A valine near the end of a helix offers a small, oily side chain on the target, an Immunity protein 30 domain-containing protein from Lactococcus hodotermopsidis. The binder is a helical, 83-residue minibinder. Every structure and binding outcome here is computed, and none is measured.

Target: MVSNMGKLLEEIKHSLENERDFNKTVNILKPLDEEVLREALICLAIDSQNMNYYFLILQLIQENETWTHHLTASRLLSVSLVSFEGAENIALNHLRRAIELDNDNVELKL

Starting binder: SRRERLRAHMEFLLRVLERKLESIPPEERERVARKFAAALGKMLAQYLKSVERSGEGDLEEAIETAFEFAREFLRRVKEMLRR

Modelled complex:
């Protein structure tokens, strides 16, 4: 039986990769708790190696810049999408920005 | 340090894998684990490239670190698949 996480992953992947509807996908992601969001994007990007998963979190940052979204972006690039040129440097930039926004919380998560 | 960041990324990858395996049927688990192992391989390759490009650090030591991490990753995955 597919779990709630499994159904969520299928919904996100279908919306982004099959329907190719970026805005719908952003709306699916917005209400998610950050840990769920992070896990979902990491899993899906590992599977497909599609940079659009990075662009999704970048859009969320654009709409609501939080330290947690920046940490999610950094880990997405460092774990799932590390083979893309420039990913490490961009990930470090996101980590630096997360620290600037809330140093105490970022240090706890490191 | 590069080693400490690599460790942190591997631990995060293992945590995500463990949660993913709990959410899928047993017959899918080896296939998904292989995808995560490939992701670790890419991380290790980038780690080695980073050491080589910087000219800083010992490349032979970095290679040994990569093998150490690969062995530990596989051991932890085997344990997860047995559960």
């Amino acid at each position: 039986m597919v779990s709630n996480m499994g159904k969520l992953l299928e919904e996100i992947k279908h919306s982004l990769e099959n329907e190719r509807d970026f805005n719908k996908t952003v709306n699916i992601l917005k209400p998610l708790d950050e840990e769920v969001l992070r896990e979902a994007l990491i899993c899906l990007a590992i599977d497909s190696q599609n940079m659009n998963y990075y662009f999704l979190i970048l859009q969320l940052i654009q709409e609501n810049e939080t330290w947690t979204h920046h940490l999610t972006a950094s880990r997405l690039l460092s774990v799932s999408l590390v083979s893309f040129e420039g990913a490490e440097n961009i990930a470090l930039n996101h980590l630096r920005r997360a620290i600037e926004l809330d140093n105490d919380n970022v240090e706890l998560k490191l | 340090s590069r080693r400490e960041r690599l460790r942190a990324h591997m631990e995060f990858l293992l945590r995500v894998l463990e949660r993913k395996l709990e959410s899928i049927p047993p017959e899918e688990r080896e296939r998904v684990a292989r995808k995560f192992a490939a992701a670790l391989g890419k991380m290790l390759a980038q780690y080695l490239k980073s050491v080589e490009r910087s000219g800083e650090g010992d490349l032979e030591e970095a290679i040994e670190t990569a093998f150490e991490f690969a062995r530990e990753f596989l051991r932890r995955v085997k344990e997860m698949l047995r559960r």

## Trial 1: V16P

Q: The starting binder has no reliable pose, so its V16, in helix 1, has no known partners. Does V16P make it a better predicted binder?

A: No, a worse one. The pose stays uncertain, so contacts cannot explain this, though proline tends to disrupt helices.

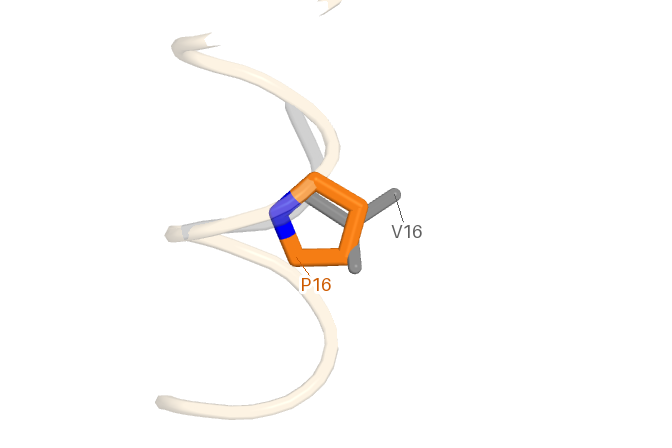
V16P, with the old binder laid onto the new pose, shows the old side chain in gray and the new in orange; target residues, otherwise blue, are too distant to appear. The close-ups each come from a single predicted structure, whose polar contacts are dashed; a bond that most other predictions lack is treated as absent in the text.

## Trial 2: A39Q

Q: The binder's A39, in helix 2, likewise has no known partners. Does A39Q leave predicted binding unchanged?

A: No, it goes up sharply, and a credible pose emerges. Q39 rests against the target's I46 and S80 and hydrogen-bonds to the backbone of V79 and S80. Its amide, which alanine lacks, probably anchors the helix. The working design now carries A39Q.

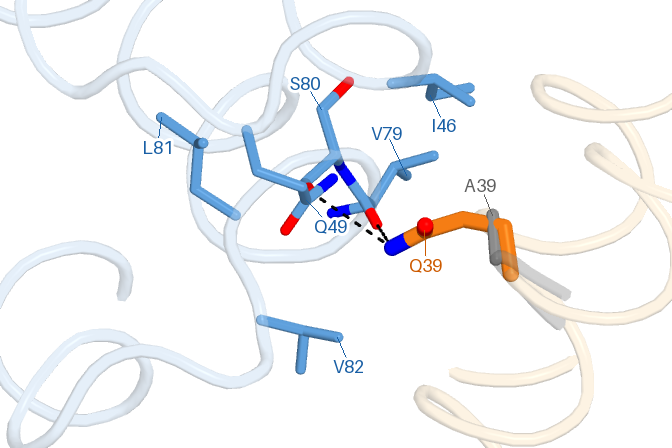
A39Q is shown with target I46, V79, S80 and their neighbors.

## Trial 3: R19E

Q: The binder's R19, in helix 1, forms a salt bridge with the target's E39. Is predicted binding impaired by R19E?

A: Yes, impaired. E19 puts a negative charge near that glutamate, probably turning attraction into repulsion.

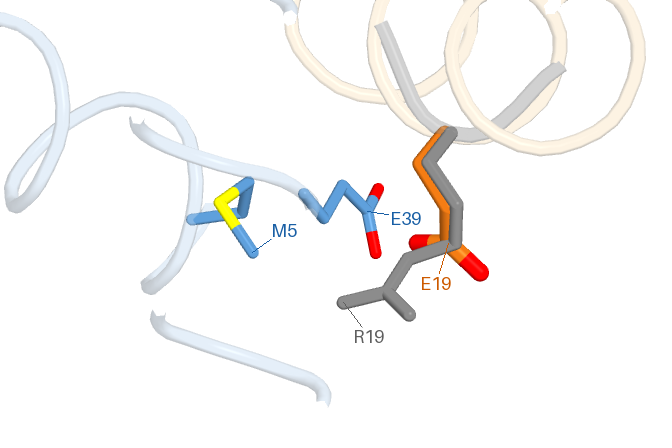
R19E is shown with target M5 and E39.

## Trial 4: K42F

Q: The binder's K42, in helix 2, grazes the target's Q49, V82 and S83. What does K42F do to the modelled interaction?

A: It loosens it. F42 only brushes V82 and S83, although the binder's Q46 gains contact with the target's E88. The ring may be left largely exposed.

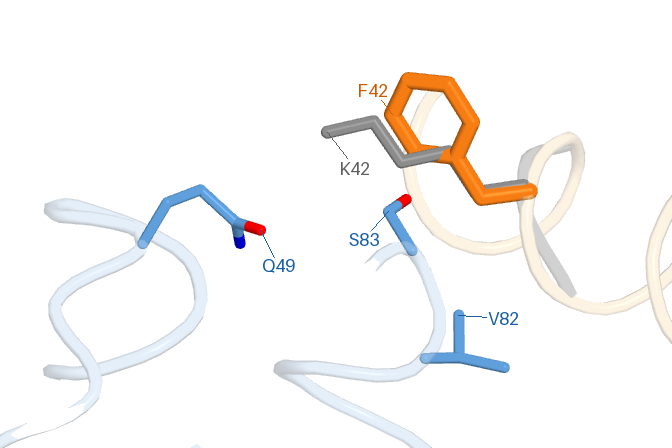
K42F is shown with target Q49, V82 and S83.

## Trial 5: L13F

Q: The binder's L13, in helix 1, sits against the target's V79. With L13F, is predicted binding tightened or loosened?

A: Loosened, by the look of it. F13 keeps V79 and also reaches the target's I46, but the rigid ring may fit less comfortably than leucine.

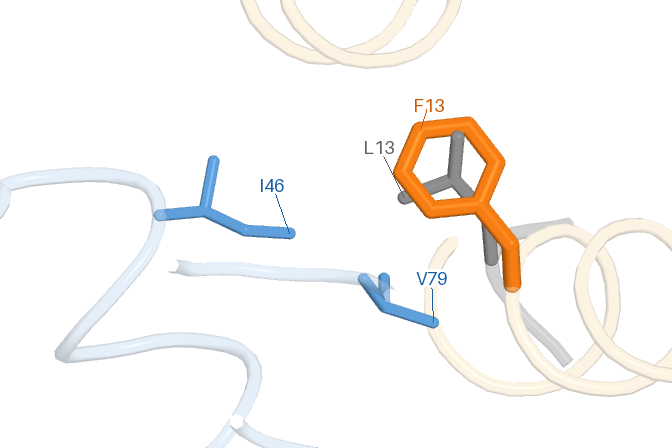
L13F is shown with target I46 and V79.

## Trial 6: A8Q

Q: The binder's A8, in helix 1, just brushes the target's R75. Does A8Q make a better predicted binder?

A: No, it's about the same. Q8 hydrogen-bonds to R75, perhaps merely replacing bonds both would make with water. The working design keeps A8.

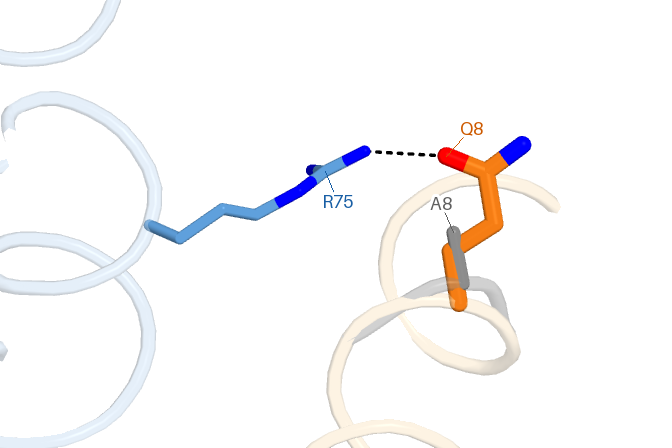
A8Q is shown with target R75.

## Trial 7: M43R

Q: The binder's M43, in helix 2, leans on the target's V79. Does M43R leave predicted binding unchanged?

A: No, it drops steeply, and the pose becomes uncertain. Burying a charge against valine is probably costly, whereas methionine suits that oily surface.

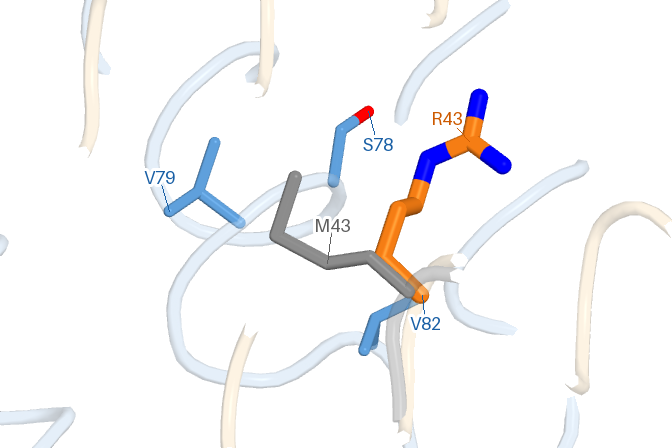
M43R, laid onto the earlier pose, is shown with target S78, V79 and V82.

## Trial 8: F36H

Q: The binder's F36, in helix 2, lies against the target's I46. Is predicted binding impaired by F36H?

A: Yes, severely, leaving no dependable pose. Histidine's smaller, more polar ring is likely a poor cover for isoleucine.

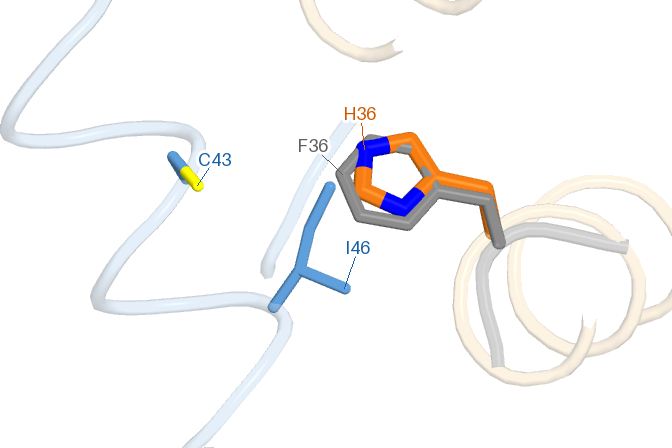
F36H is shown with target C43 and I46.

## Trial 9: L13K

Q: The binder's L13 still contacts the target's V79. What does L13K do to the modelled interaction?

A: It loosens it greatly, and no clear pose remains. Lysine probably brings charge into a nonpolar space that leucine fills well.

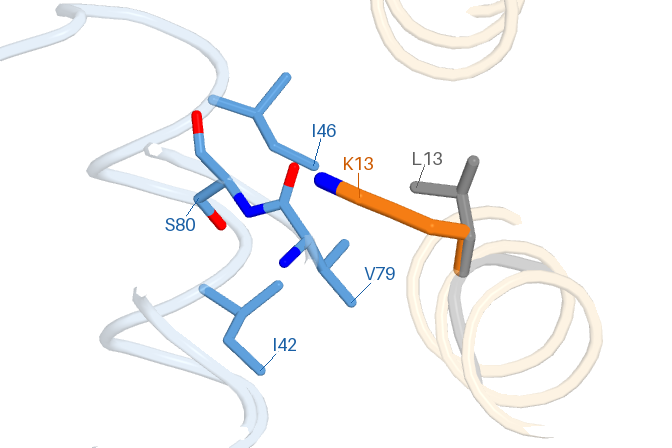
L13K, laid onto the earlier pose, is shown with target I42, I46, V79 and S80.

## Trial 10: S50H

Q: The binder's S50, in helix 2, hydrogen-bonds to the target's E88. With S50H, is predicted binding tightened or loosened?

A: Seemingly neither. H50 keeps the bond and also rests against E88, suggesting that either polar side chain serves here. The working design keeps S50.

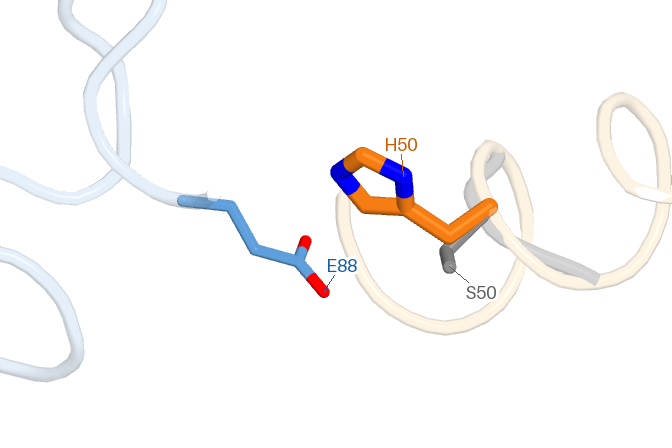
S50H is shown with target E88.

## Trial 11: F12M

Q: The binder's F12, in helix 1, presses on the target's R38, I42 and R75. Does F12M make a better predicted binder?

A: Yes, a far better one. M12 keeps R38 and I42 and trades R75 for V79, while the binder's R15 settles against the target's E39. Flexible methionine may follow this surface more closely than a flat ring can. F12M joins the working design.

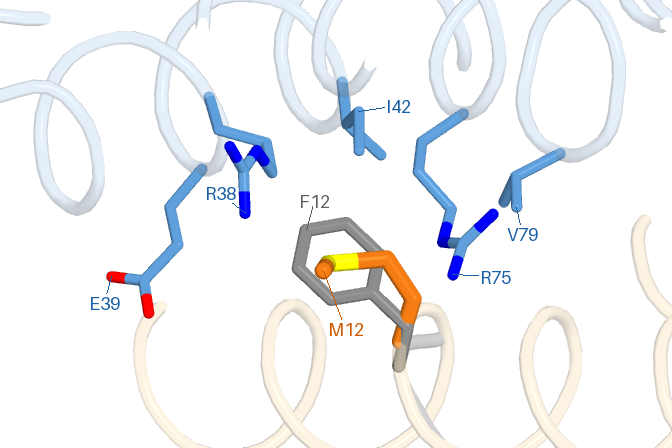
F12M is shown with target R38, E39, I42, R75 and V79.

## Trial 12: E22L

Q: The binder's E22, in helix 1, makes only glancing contact with the target's V2. Does E22L leave predicted binding unchanged?

A: No, it falls sharply, and the pose is no longer reliable. So faint a contact does not explain the loss.

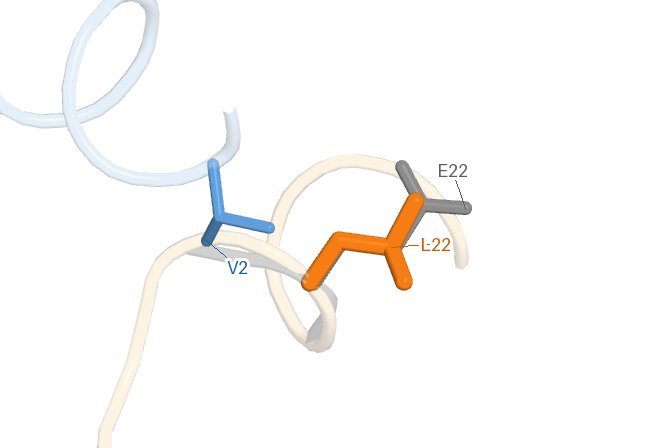
E22L, laid onto the earlier pose, is shown with target V2.

## Trial 13: H9N

Q: The binder's H9, in helix 1, lies against the target's R75, S78 and V79. Is predicted binding impaired by H9N?

A: Not at all; it's enhanced. N9 retains only V79, so the smaller side chain may relieve crowding near R75 and S78. The working design takes up H9N.

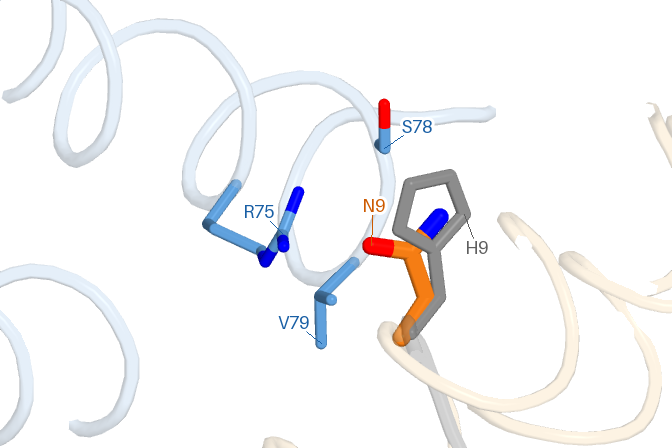
H9N is shown with target R75, S78 and V79.

## Trial 14: Q46N

Q: The binder's Q46, in helix 2, rests on the target's V82. What does Q46N do to the modelled interaction?

A: Nothing notable; it holds. N46 keeps V82 and adds a hydrogen bond to the target's E88, perhaps too exposed to matter. The working design keeps Q46.

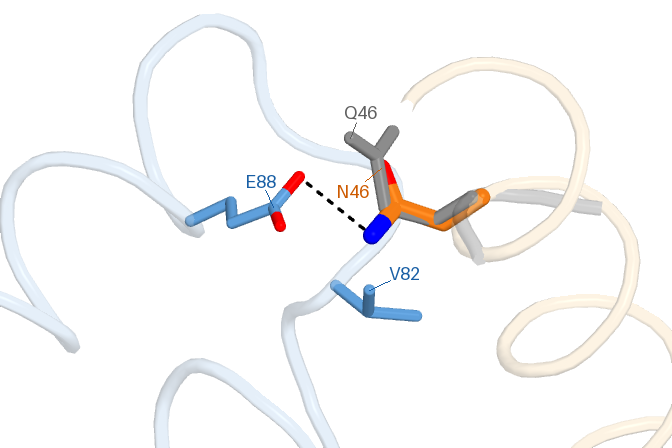
Q46N is shown with target V82 and E88.

## Trial 15: R19P

Q: The binder's R19 now only skims the target's E39. With R19P, is predicted binding tightened or loosened?

A: Loosened, it appears. P19 skims E39 too, but proline may strain the helix, and like R19E this swap removes a positive charge near the glutamate.

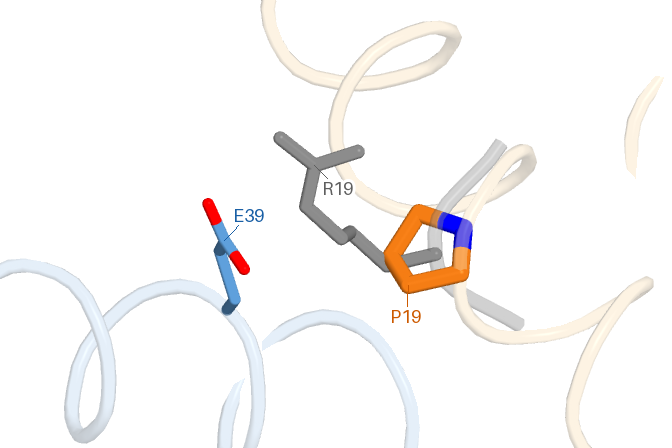
R19P is shown with target E39.

## Trial 16: L13W

Q: The binder's L13 remains against the target's V79. Does L13W make a better predicted binder?

A: No, a much worse one, without a trustworthy pose. Together with L13F and L13K, this suggests a snug, oily space that tolerates neither bulky rings nor charge.

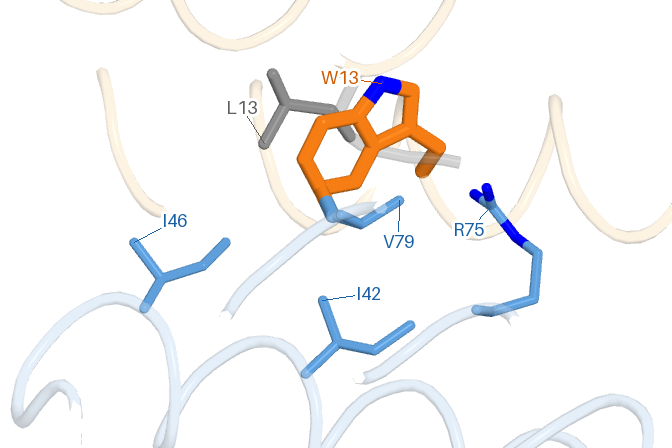
L13W, laid onto the earlier pose, is shown with target I42, I46, R75 and V79.

## Trial 17: V16I

Q: The binder's V16 now nestles against the target's E39, I42 and C43. Does V16I leave predicted binding unchanged?

A: No, it goes down a long way. I16 touches the same residues, so the contacts do not explain it, though the extra carbon may crowd a close fit.

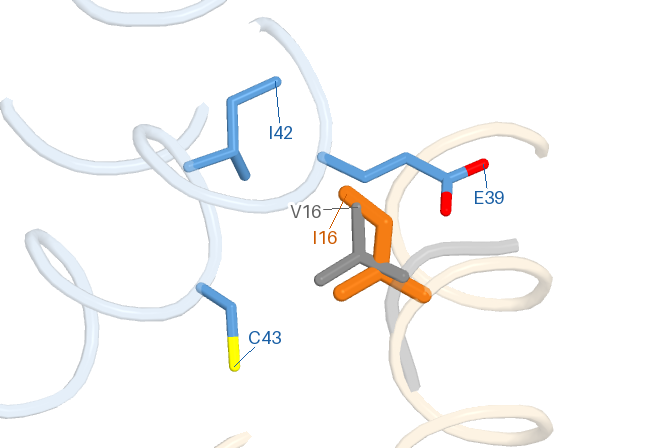
V16I is shown with target E39, I42 and C43.

## The final design

The best design overall carries A39Q, F12M and H9N. It is predicted to bind far better than the start, with a confidently modelled interface.

Final binder: SRRERLRANMEMLLRVLERKLESIPPEERERVARKFAAQLGKMLAQYLKSVERSGEGDLEEAIETAFEFAREFLRRVKEMLRR

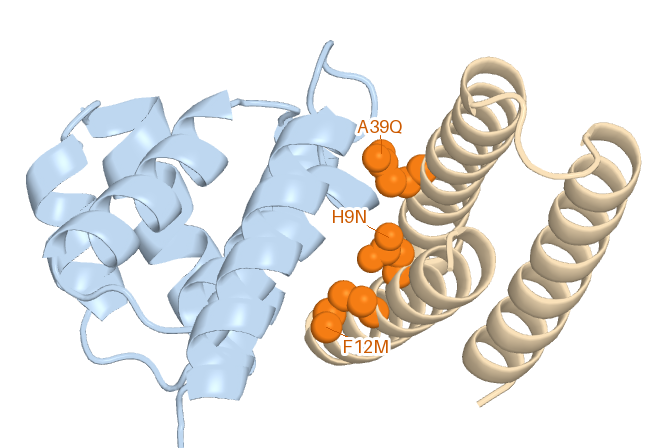
The final complex shows the target in pale blue, the binder in pale orange and the changed side chains as orange spheres.

## What this target wants

The predictions favor close, mostly nonpolar cover for the target's I42, I46 and V79. In the binder, that means flexible methionine at 12, leucine at 13, valine at 16, phenylalanine at 36 and methionine at 43. They also favor glutamine at 39, bonded to the backbone of the target's V79 and S80, and compact asparagine at 9.

Around this core, positive side chains meet the target's acids in the final model: binder R15 pairs with E35 and E39, and binder K35 with D47, though neither position was varied. Extra hydrogen bonds from binder positions 8 and 46 bring no clear predicted gain.

In the binder, the predictions argue against charge at 13 or 43, larger side chains at 13 or 16, histidine at 36, glutamate at 19, proline at 16 or 19, and the oily swaps E22L and K42F at the rim. Overall, they favor a close fit over a longer list of contacts.